# Mutating a nanobody against a Fido domain-containing protein

The target is a Fido domain-containing protein from the Terrabacteria group: MIRYLTLSEVIDLHRQIIEQSGGISGVRDLGLLESAVSQPKMIFGGEDLYPEVTDKAATLGFSLIKNHPFVDGNVLNTQLWKFF

The starting nanobody, numbered sequentially along its chain, is: QVKLEESGGGLVQAGGSLRLSCAASERIPNAEIEAWFRQAPGAEREFVAVILVKYDMTYYADSVKGRFTISRDNAKVTVYLQMNNLKREDTAVYFCAVGLPLERVRNPNNYDYWGQGTQVTVSS

In silico complex, binder last:
Amino acid sequence: MIRYLTLSEVIDLHRQIIEQSGGISGVRDLGLLESAVSQPKMIFGGEDLYPEVTDKAATLGFSLIKNHPFVDGNVLNTQLWKFF
Amino acid sequence: QVKLEESGGGLVQAGGSLRLSCAASERIPNAEIEAWFRQAPGAEREFVAVILVKYDMTYYADSVKGRFTISRDNAKVTVYLQMNNLKREDTAVYFCAVGLPLERVRNPNNYDYWGQGTQVTVSS
């Protein structure tokens, strides 16, 4: 059974990481953040597009980098799989 | 059942201001998003503004950015919409809404509690 990170949990994780590094917390584009957070849930042709937890974590991490939704620190992916 | 009650609507001249209020009959546990939507005659209900309660972050539709301000009074369990420099295209019924999960904040179907709406009419 797979648990998906919520938008709120991703924002919380980002704030914790940014506070440790002294960066600026904040969401630059909420729509792009919502899109990135939704990527691990994607289904194509009736099949889970990202079937393994590690695939889900990787696509979340890549989507955050690609979409650049946070003001700072759009890289959260070092140990994201632990949160799924 | 929790009820949301809007007030502050009315008739105003273009360029004028109004302040809408939305009072909840009781605090909604775990509410994460508080928003305003509007619906003009013959149109779909559209997103106006949202506040992310936990983070005190606000987002606006492009059409109102710089003119409207959403805010809240935590003690009174009340959400406000300050509307400045009103235009004729702002004429609509304004609805306040509260959603429990922080997701798809611009989608009205993601909101769990709604007010009855208050009419705002902007005359030339």
């Amino acid at each position: 059974m797979i648990r998906y990170l919520t938008l709120s949990e991703v924002i919380d994780l980002h704030r914790q990481i940014i506070e440790q590094s002294g960066g600026i917390s904040g969401v630059r584009d909420l729509g792009l953040l919502e899109s990135a957070v939704s990527q691990p849930k994607m289904i194509f042709g009736g099949e889970d597009l990202y079937p393994e937890v590690t695939d889900k974590a990787a696509t979340l991490g890549f989507s955050l980098i690609k979409n650049h939704p946070f003001v700072d620190g759009n890289v959260l992916n070092t140990q994201l799989w632990k949160f799924f | 059942q929790v009820k949301l009650e809007e007030s502050g609507g009315g008739l105003v001249q273009a360029g004028g201001s109004l302040r809408l209020s939305c009072a909840a009959s009781e605090r909604i546990p775990n509410a994460e998003i508080e928003a305003w939507f509007r619906q003009a005659p013959g149109a779909e209900r559209e997103f106006v503004a949202v506040i992310l309660v936990k983070y005190d972050m606000t987002y606006y539709a492009d059409s109102v950015k710089g003119r409207f301000t959403i805010s809240r009074d935590n003690a009174k369990v009340t959400v406000y919409l300050q509307m400045n420099n009103l235009k004729r295209e702002d004429t609509a019924v304004y609805f306040c809404a509260v959603g429990l999960p922080l997701e798809r904040v611009r989608n009205p179907n993601n909101y769990d509690y709604w007010g009855q709406g208050t009419q705002v009419t902007v005359s030339s």

All structures and binding outcomes here are computed, and none has been tested by experiment.

## Pro101Arg, Leu102Phe and Glu103Ile

Suppose we claim that these mutations in the binder's CDR3 loop would impair recognition of the target. Is that true? Yes, recognition is predicted to suffer. Neither the starting design nor the mutant settles into a reliable pose, so contacts cannot tell us why. The starting design remains our template, the best design so far.

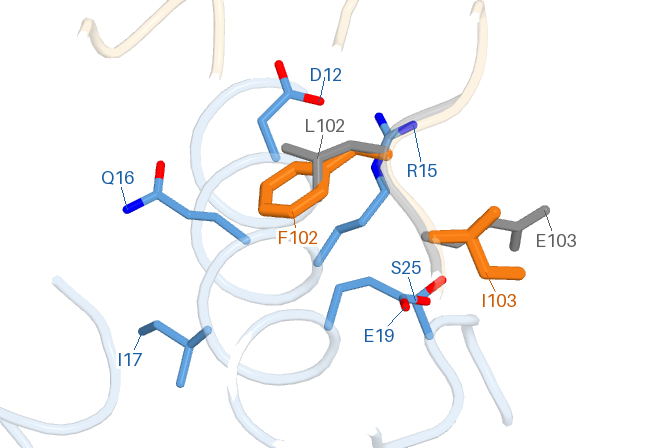
Leu102Phe and Glu103Ile near target Asp12, Arg15 and Gln16, with the old binder laid onto the new pose (old side chains gray, new ones orange, target residues blue). Here and below, any dashes link polar atoms that lie close in one sampled model; the text counts only contacts that most of the models share.

## Glu103Ile and Val105Leu

Does this CDR3 pair improve binding, or is it a liability? It is a predicted liability. The loop becomes more hydrophobic, but the model still cannot place the binder with confidence, and we keep the template.

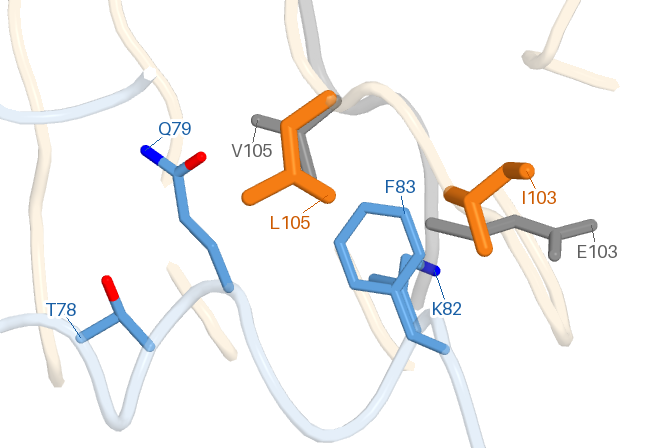
Val105Leu and Glu103Ile near target Thr78, Gln79, Lys82 and Phe83, with the old binder laid onto the new pose.

## Tyr55Gln, Met57Leu and Tyr59Phe

Are these CDR2 mutations likely to reinforce the interaction? Yes, the model expects them to, and a credible pose appears. Gln55 hydrogen-bonds to target Ser8 and Asp12, rests against target Ile11, and makes a backbone hydrogen bond to target Arg15. Leu57 grazes target Ile11, Arg15 and Val27, while Phe59 lies against target Val27 and Leu30.

An amide suits the polar part of this helix, and a ring without a hydroxyl suits the hydrophobic patch beside it, though we cannot apportion the credit. This mutant becomes the template.

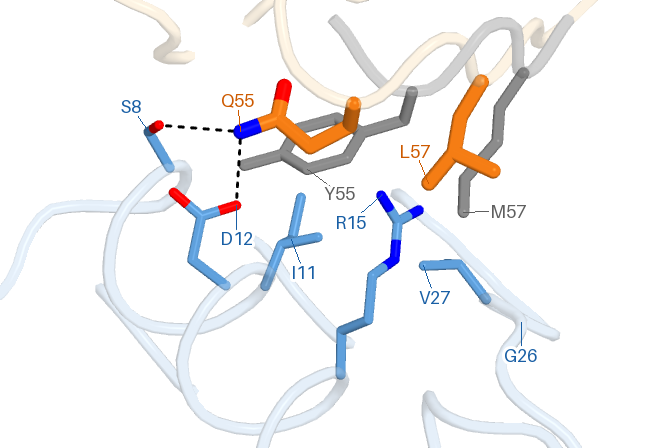
Tyr55Gln and Met57Leu with target Ser8, Ile11, Asp12, Arg15 and Val27.

## Leu57Tyr, Phe59Tyr and Leu102Phe

Is this mutant a stronger or weaker binder than the template? Weaker, by prediction, and its pose becomes uncertain. In the template, Leu57 and Phe59 meet mostly hydrophobic groups, and CDR3's Leu102 leans on target Leu7 and Ser8. The added bulk or hydroxyls may fit poorly there, so all three positions stay as they were.

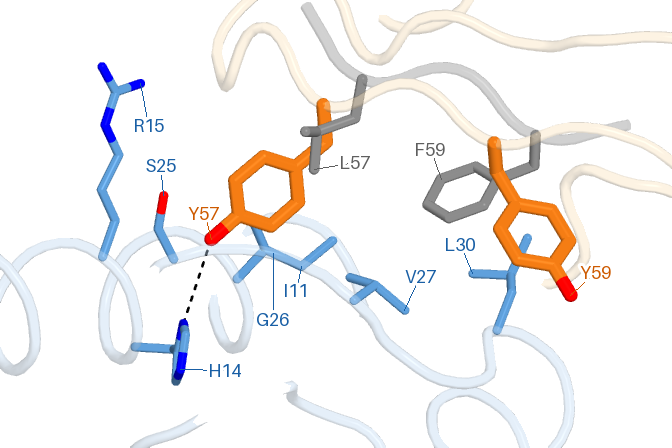
Leu57Tyr and Phe59Tyr near target Ile11, Arg15, Val27 and Leu30.

## Ile33Gly, Pro101Arg and Glu103Ile

Following one mutation in CDR1 and two in CDR3, how does the binder compare with the template? It is predicted to bind far better. Pro101 had no lasting contact, whereas Arg101 forms a salt bridge with target Glu9, hydrogen-bonds to the backbone of target Tyr4 and rests on target Thr6, despite the like charge of target Arg3 nearby. Glu103 only brushed target Leu7 and Glu34. Ile103 instead packs against target Val37 and Ser38, and removes a negative charge from beside that glutamate.

Position 33 has no steady contact before or after, but the binder's neighboring Glu32 now hydrogen-bonds to target Thr6, perhaps because glycine lets the loop adjust. Leu102 loses its packing on target Leu7 and Ser8. Both CDR3 mutations were also in the first mutant, so their value seems to depend on their surroundings. We carry all three forward.

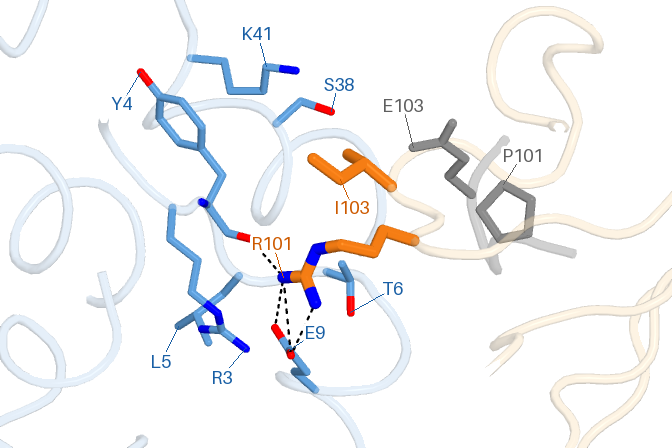
Glu103Ile and Pro101Arg with target Arg3, Tyr4, Thr6, Glu9 and Ser38.

## Leu52Met, Leu57Phe and Phe59Tyr

Would it be true to say that these CDR2 mutations impair recognition? It would, according to the model. Met52 rests on target Ser8, which leucine only grazed, but Phe57 gives up leucine's packing on target Ile11 and Arg15. Tyr59 keeps target Leu30 and loses target Val27, and Gln55's hydrogen bond to target Asp12 disappears. The larger side chains seem to seat the loop less well, and the template stands.

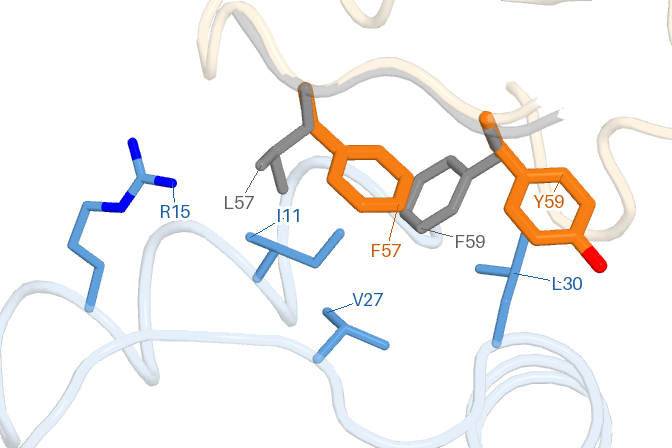
Leu57Phe and Phe59Tyr with target Ile11, Arg15, Val27 and Leu30.

## Arg101Leu and Arg106Tyr

Is exchanging these two CDR3 arginines a help or a liability? It is predicted to be a serious liability. Arg101 paired with target Glu9, and Arg106 paired with target Glu34 while lying against target Leu30. Neutral side chains can make neither salt bridge, which may be why the binder adopts a different pose. There, Leu101 has no stable partner and Tyr106 hydrogen-bonds to target Arg3. We keep both arginines.

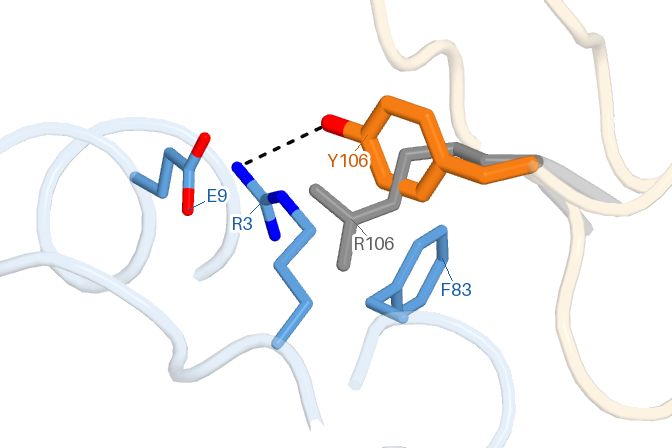
Arg106Tyr near target Arg3, Glu9 and Phe83, with the old binder laid onto the new pose.

## Leu102Met and Arg106Lys

Is the interaction likely to be reinforced by this pair? No, the prediction leaves it about as it is. Met102 retains the backbone-to-backbone hydrogen bond with target Leu7, which needs no particular side chain. Lys106 only skims target Leu30 and Glu34, and Val105 slips off target Leu30. Losing the salt bridge seems to cost little here, perhaps because the positive charge remains. The template is unchanged.

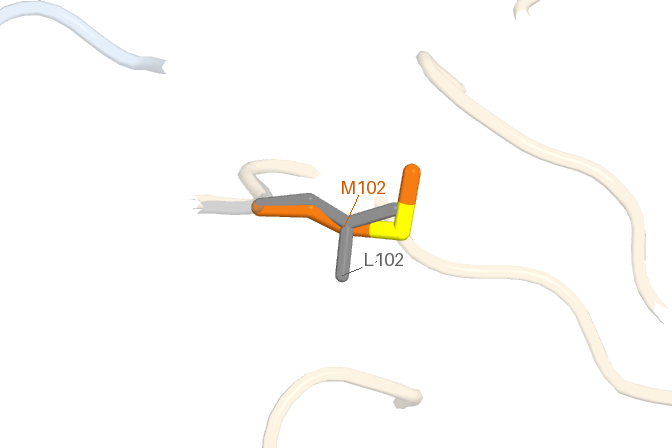
Leu102Met, with no target residue close enough to be drawn.

## Gln55Asn and Val105Tyr

Do these mutations make a stronger or weaker binder? A much weaker one is predicted. Asparagine is one methylene shorter than glutamine, and Asn55 loses the hydrogen bonds to target Ser8, Asp12 and Arg15. Tyr105 keeps valine's backbone hydrogen bond to target Glu34 and adds packing on target Leu7 and Glu34. Lost reach at 55 is a plausible cause, although the bulk at 105 may contribute. Neither mutation is kept.

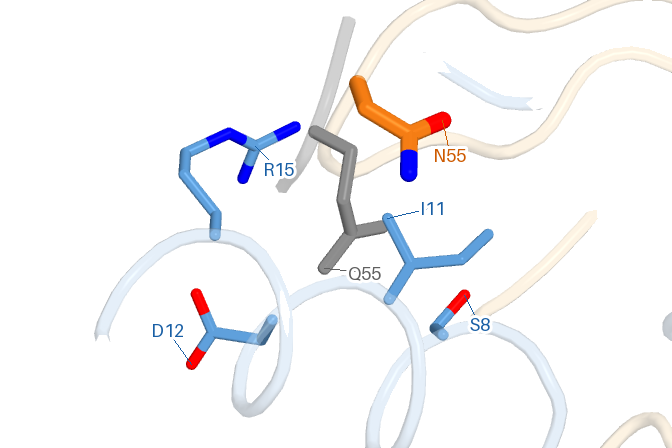
Gln55Asn with target Ser8, Ile11, Asp12 and Arg15.

## Gln55Tyr, Ile103Ser and Arg104Lys

How does the binder compare with the template after these three mutations? It binds worse in the model. Tyr55 still hydrogen-bonds to target Asp12 but loses target Ser8 and Ile11. Ser103 trades packing on target Val37 and Ser38 for a hydrogen bond to target Lys41. Lys104 stays against target Glu34 without arginine's hydrogen bond to target Ser38. The new polar contact apparently cannot repay these losses, so the template stays.

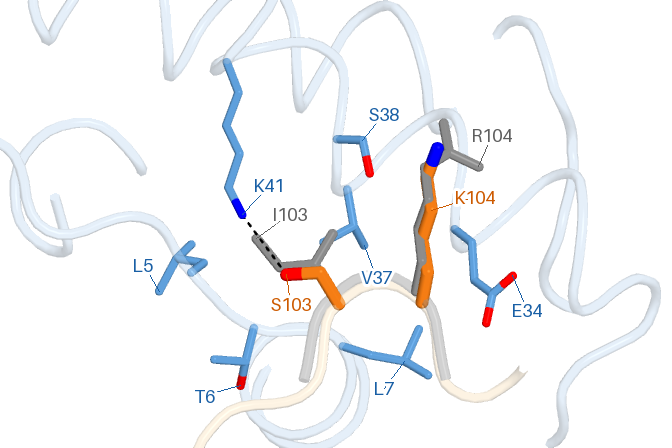
Ile103Ser and Arg104Lys with target Glu34, Val37, Ser38 and Lys41.

## Arg101Tyr, Ile103Tyr and Arg106Gln

Is it true that these CDR3 mutations would impair recognition? Yes, that is the prediction. Tyr101 retains only the contact with target Thr6, and Gln106 hardly reaches target Glu34, so both salt bridges are gone. Tyr103 leaves target Val37 and Ser38 for target Tyr4, Thr6 and Lys41. Hydrogen bonds from Gln55 to target Asp12 and from Arg104 to target Ser38 also vanish, suggesting a wider loosening. We set this mutant aside.

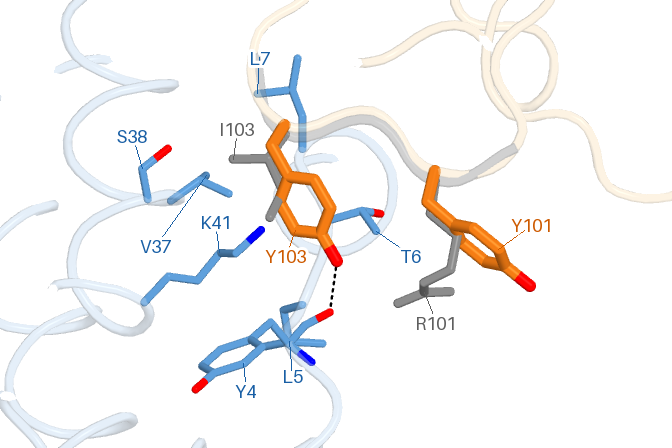
Ile103Tyr and Arg101Tyr with target Tyr4, Thr6, Val37, Ser38 and Lys41.

## Leu52Phe and Arg101Phe

Do two phenylalanines improve binding, or are they a liability? The model finds them a major liability. The pose shifts, and position 52 moves from the edge of target Leu7, Ser8 and Ile11 onto target Lys82 and Phe83. Phe101 holds none of arginine's contacts, and the binder's Lys54 loses its salt bridge to target Asp12. Rings seem a poor substitute for these polar anchors, and the template is retained.

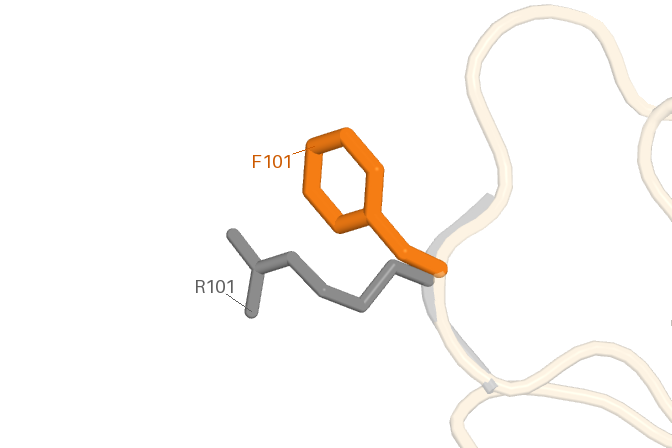
Arg101Phe, with the old binder laid onto the new pose and no target residue close enough to be drawn.

## Leu57Val, Phe59Leu and Ile103Pro

Is this trio likely to reinforce the interaction? No, it is expected to undermine it badly, and no dependable pose remains. The smaller side chains at 57 and 59 may fall short of target Ile11 and Val27. Proline may distort CDR3 where isoleucine met target Val37. We keep the template.

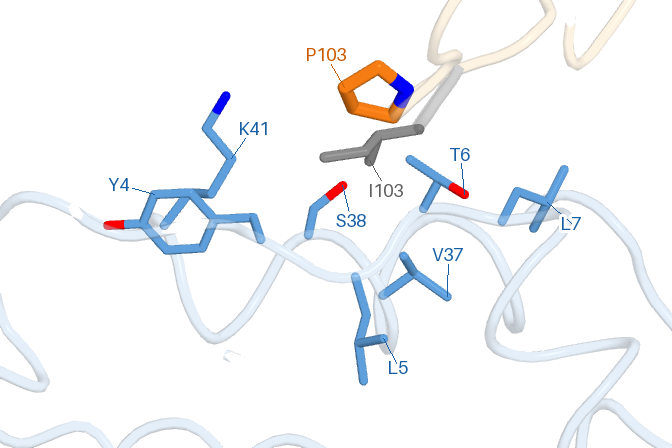
Ile103Pro near target Val37, Ser38 and Lys41, with the mutant laid onto the template's pose.

## Leu57Arg, Phe59Tyr and Arg106Met

Is this mutant stronger or weaker than the template? It is predicted to be far weaker. The binder docks elsewhere, with Arg57 brushing target Tyr50, Tyr59 on target Phe44 and Leu49, and Met106 on target Phe44. In the original pose, Arg57 would bring a positive charge near target Arg15, and Met106 could not form the salt bridge to target Glu34. Either might encourage the move, and the mutant is dropped.

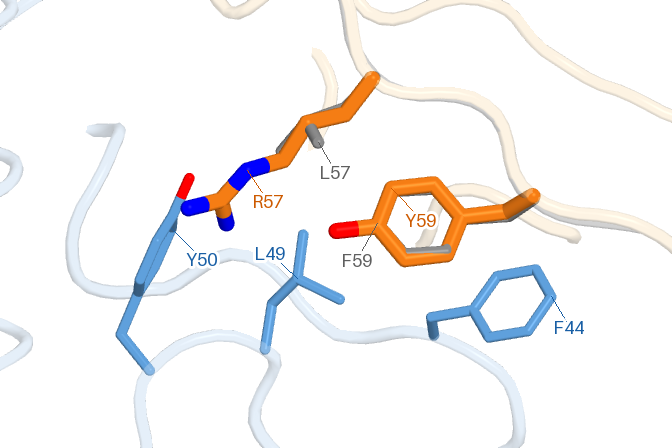
Phe59Tyr and Leu57Arg near target Phe44, Leu49 and Tyr50, with the old binder laid onto the new pose.

## Leu52Arg and Arg104Ile

With these two mutations, how does binding compare? It is computed to be far worse, with no trustworthy pose. Arg52 puts a charge where leucine lay near target Leu7 and Ile11, and the Ile104 side chain cannot hydrogen-bond to target Ser38. Either could be responsible, and the template stays.

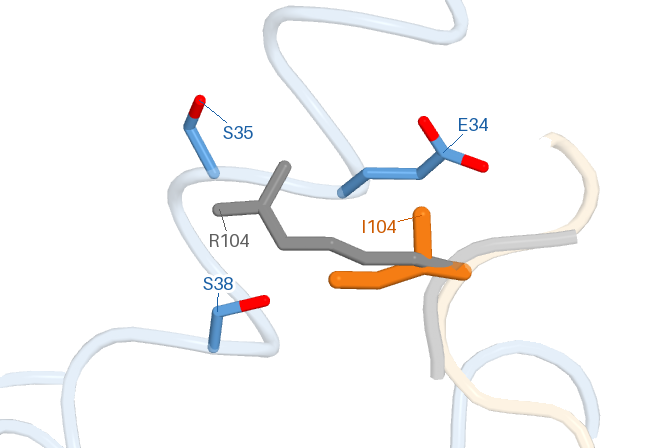
Arg104Ile near target Glu34, Ser35 and Ser38, with the mutant laid onto the template's pose.

## Leu102Phe and Arg104Tyr

Suppose we say that these two CDR3 aromatics would impair recognition. Are we correct? No, recognition is predicted to improve. Phe102 keeps the backbone hydrogen bond to target Leu7. Tyr104 preserves arginine's packing on target Glu34 and its hydrogen bond to target Ser38, and now packs against that serine too. Ile103 also gains contact with target Glu34.

A ring with a hydroxyl can both cover this helix and bond to it. That may outweigh the contacts lost between Gln55 and target Asp12, Leu57 and target Arg15, and Val105 and target Leu30. This mutant becomes the template.

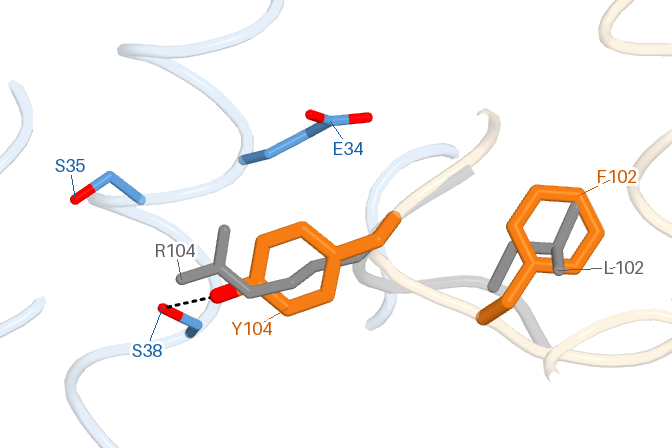
Arg104Tyr and Leu102Phe with target Glu34, Ser35 and Ser38.

## Phe59Met and Tyr104Arg

Does this pair improve binding or hinder it? It is predicted to hinder it. Met59 touches target Leu30 but misses target Val27. Arg104 still hydrogen-bonds to target Ser38, yet neither it nor Ile103 packs there any longer. This fits a benefit from Tyr104, but the change at 59 prevents a clean test. Both rings stay.

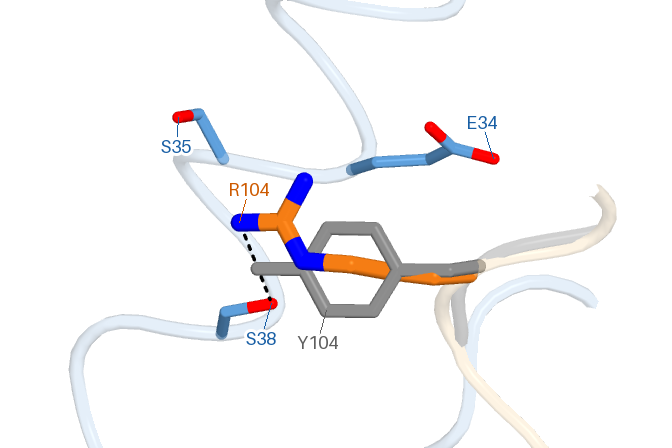
Tyr104Arg with target Glu34, Ser35 and Ser38.

## Phe59Leu and Arg101Met

Are these mutations likely to reinforce the interaction? No, the model has them undermining it severely and cannot place the binder reliably. Methionine is long like arginine but has no charge to offer target Glu9, and leucine may not span target Val27 and Leu30. The template holds.

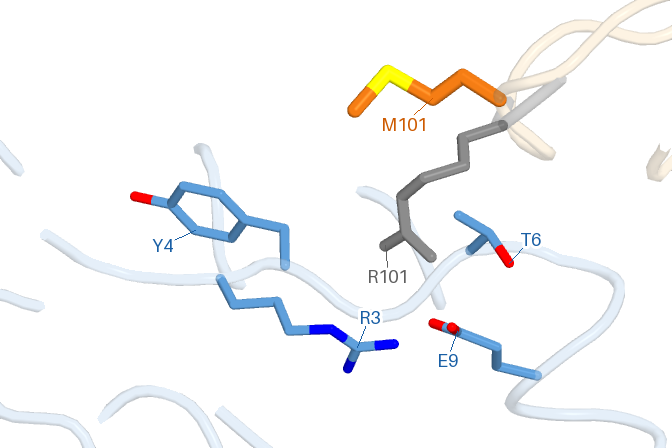
Arg101Met near target Arg3, Tyr4, Thr6 and Glu9, with the mutant laid onto the template's pose.

## Phe59Tyr, Arg101Leu and Val105Lys

Is the resulting binder stronger or weaker than the template? Much weaker, the model predicts, and again without a convincing pose. Leu101 cannot pair with target Glu9, and Tyr59 brings a hydroxyl to a hydrophobic patch. Val105 bonded to target Glu34 through its backbone, so lysine need not add anything there. None of the three is kept.

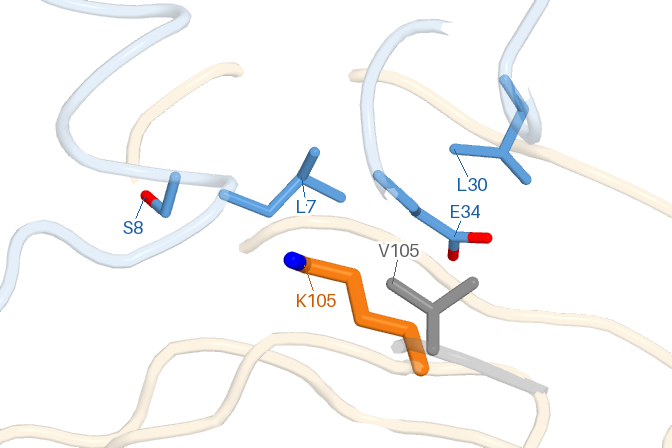
Val105Lys near target Leu7, Ser8, Leu30 and Glu34, with the mutant laid onto the template's pose.

## What this target wants from a binder

The best design carries Ile33Gly, Tyr55Gln, Met57Leu, Tyr59Phe, Pro101Arg, Leu102Phe, Glu103Ile and Arg104Tyr. It has a confident modelled interface and is predicted to bind far better than the starting design.

Its sequence is: QVKLEESGGGLVQAGGSLRLSCAASERIPNAEGEAWFRQAPGAEREFVAVILVKQDLTFYADSVKGRFTISRDNAKVTVYLQMNNLKREDTAVYFCAVGLRFIYVRNPNNYDYWGQGTQVTVSS

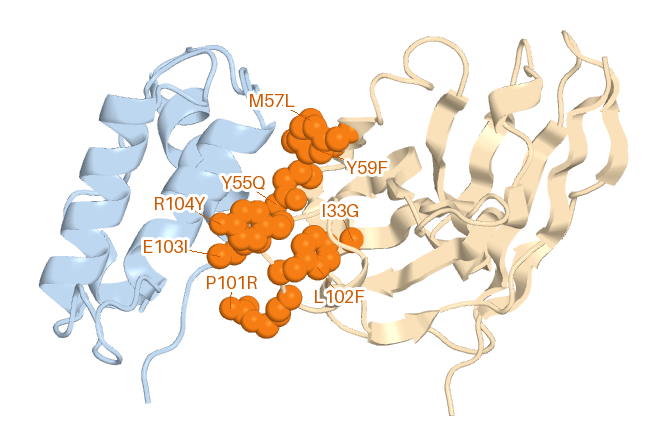
The final complex, with the target pale blue, the binder pale orange and the side chains that differ from the start as orange spheres.

In CDR2, the predictions favor glutamine at 55 to reach target Ser8, leucine at 57 against target Ile11, and phenylalanine at 59 across target Val27 and Leu30. The binder's Lys54 pairs with target Asp12, and in CDR1, Glu32 hydrogen-bonds to target Thr6 with glycine beside it.

In CDR3, they favor arginine at 101 for target Glu9 and the Tyr4 backbone, and a positive side chain at 106 near target Glu34. Isoleucine at 103 and tyrosine at 104 together cover target Glu34, Val37 and Ser38. Positions 102 and 105 bond through their backbones, and 102 appears to tolerate several hydrophobic side chains.

The predictions disfavor removing the charge at 101 or 106, shortening Gln55, replacing Leu52, Leu57, Phe59 or Ile103, and putting a purely hydrophobic side chain at 104. Because every mutant combines mutations, these preferences are inferred from patterns, and no single position has been tested alone.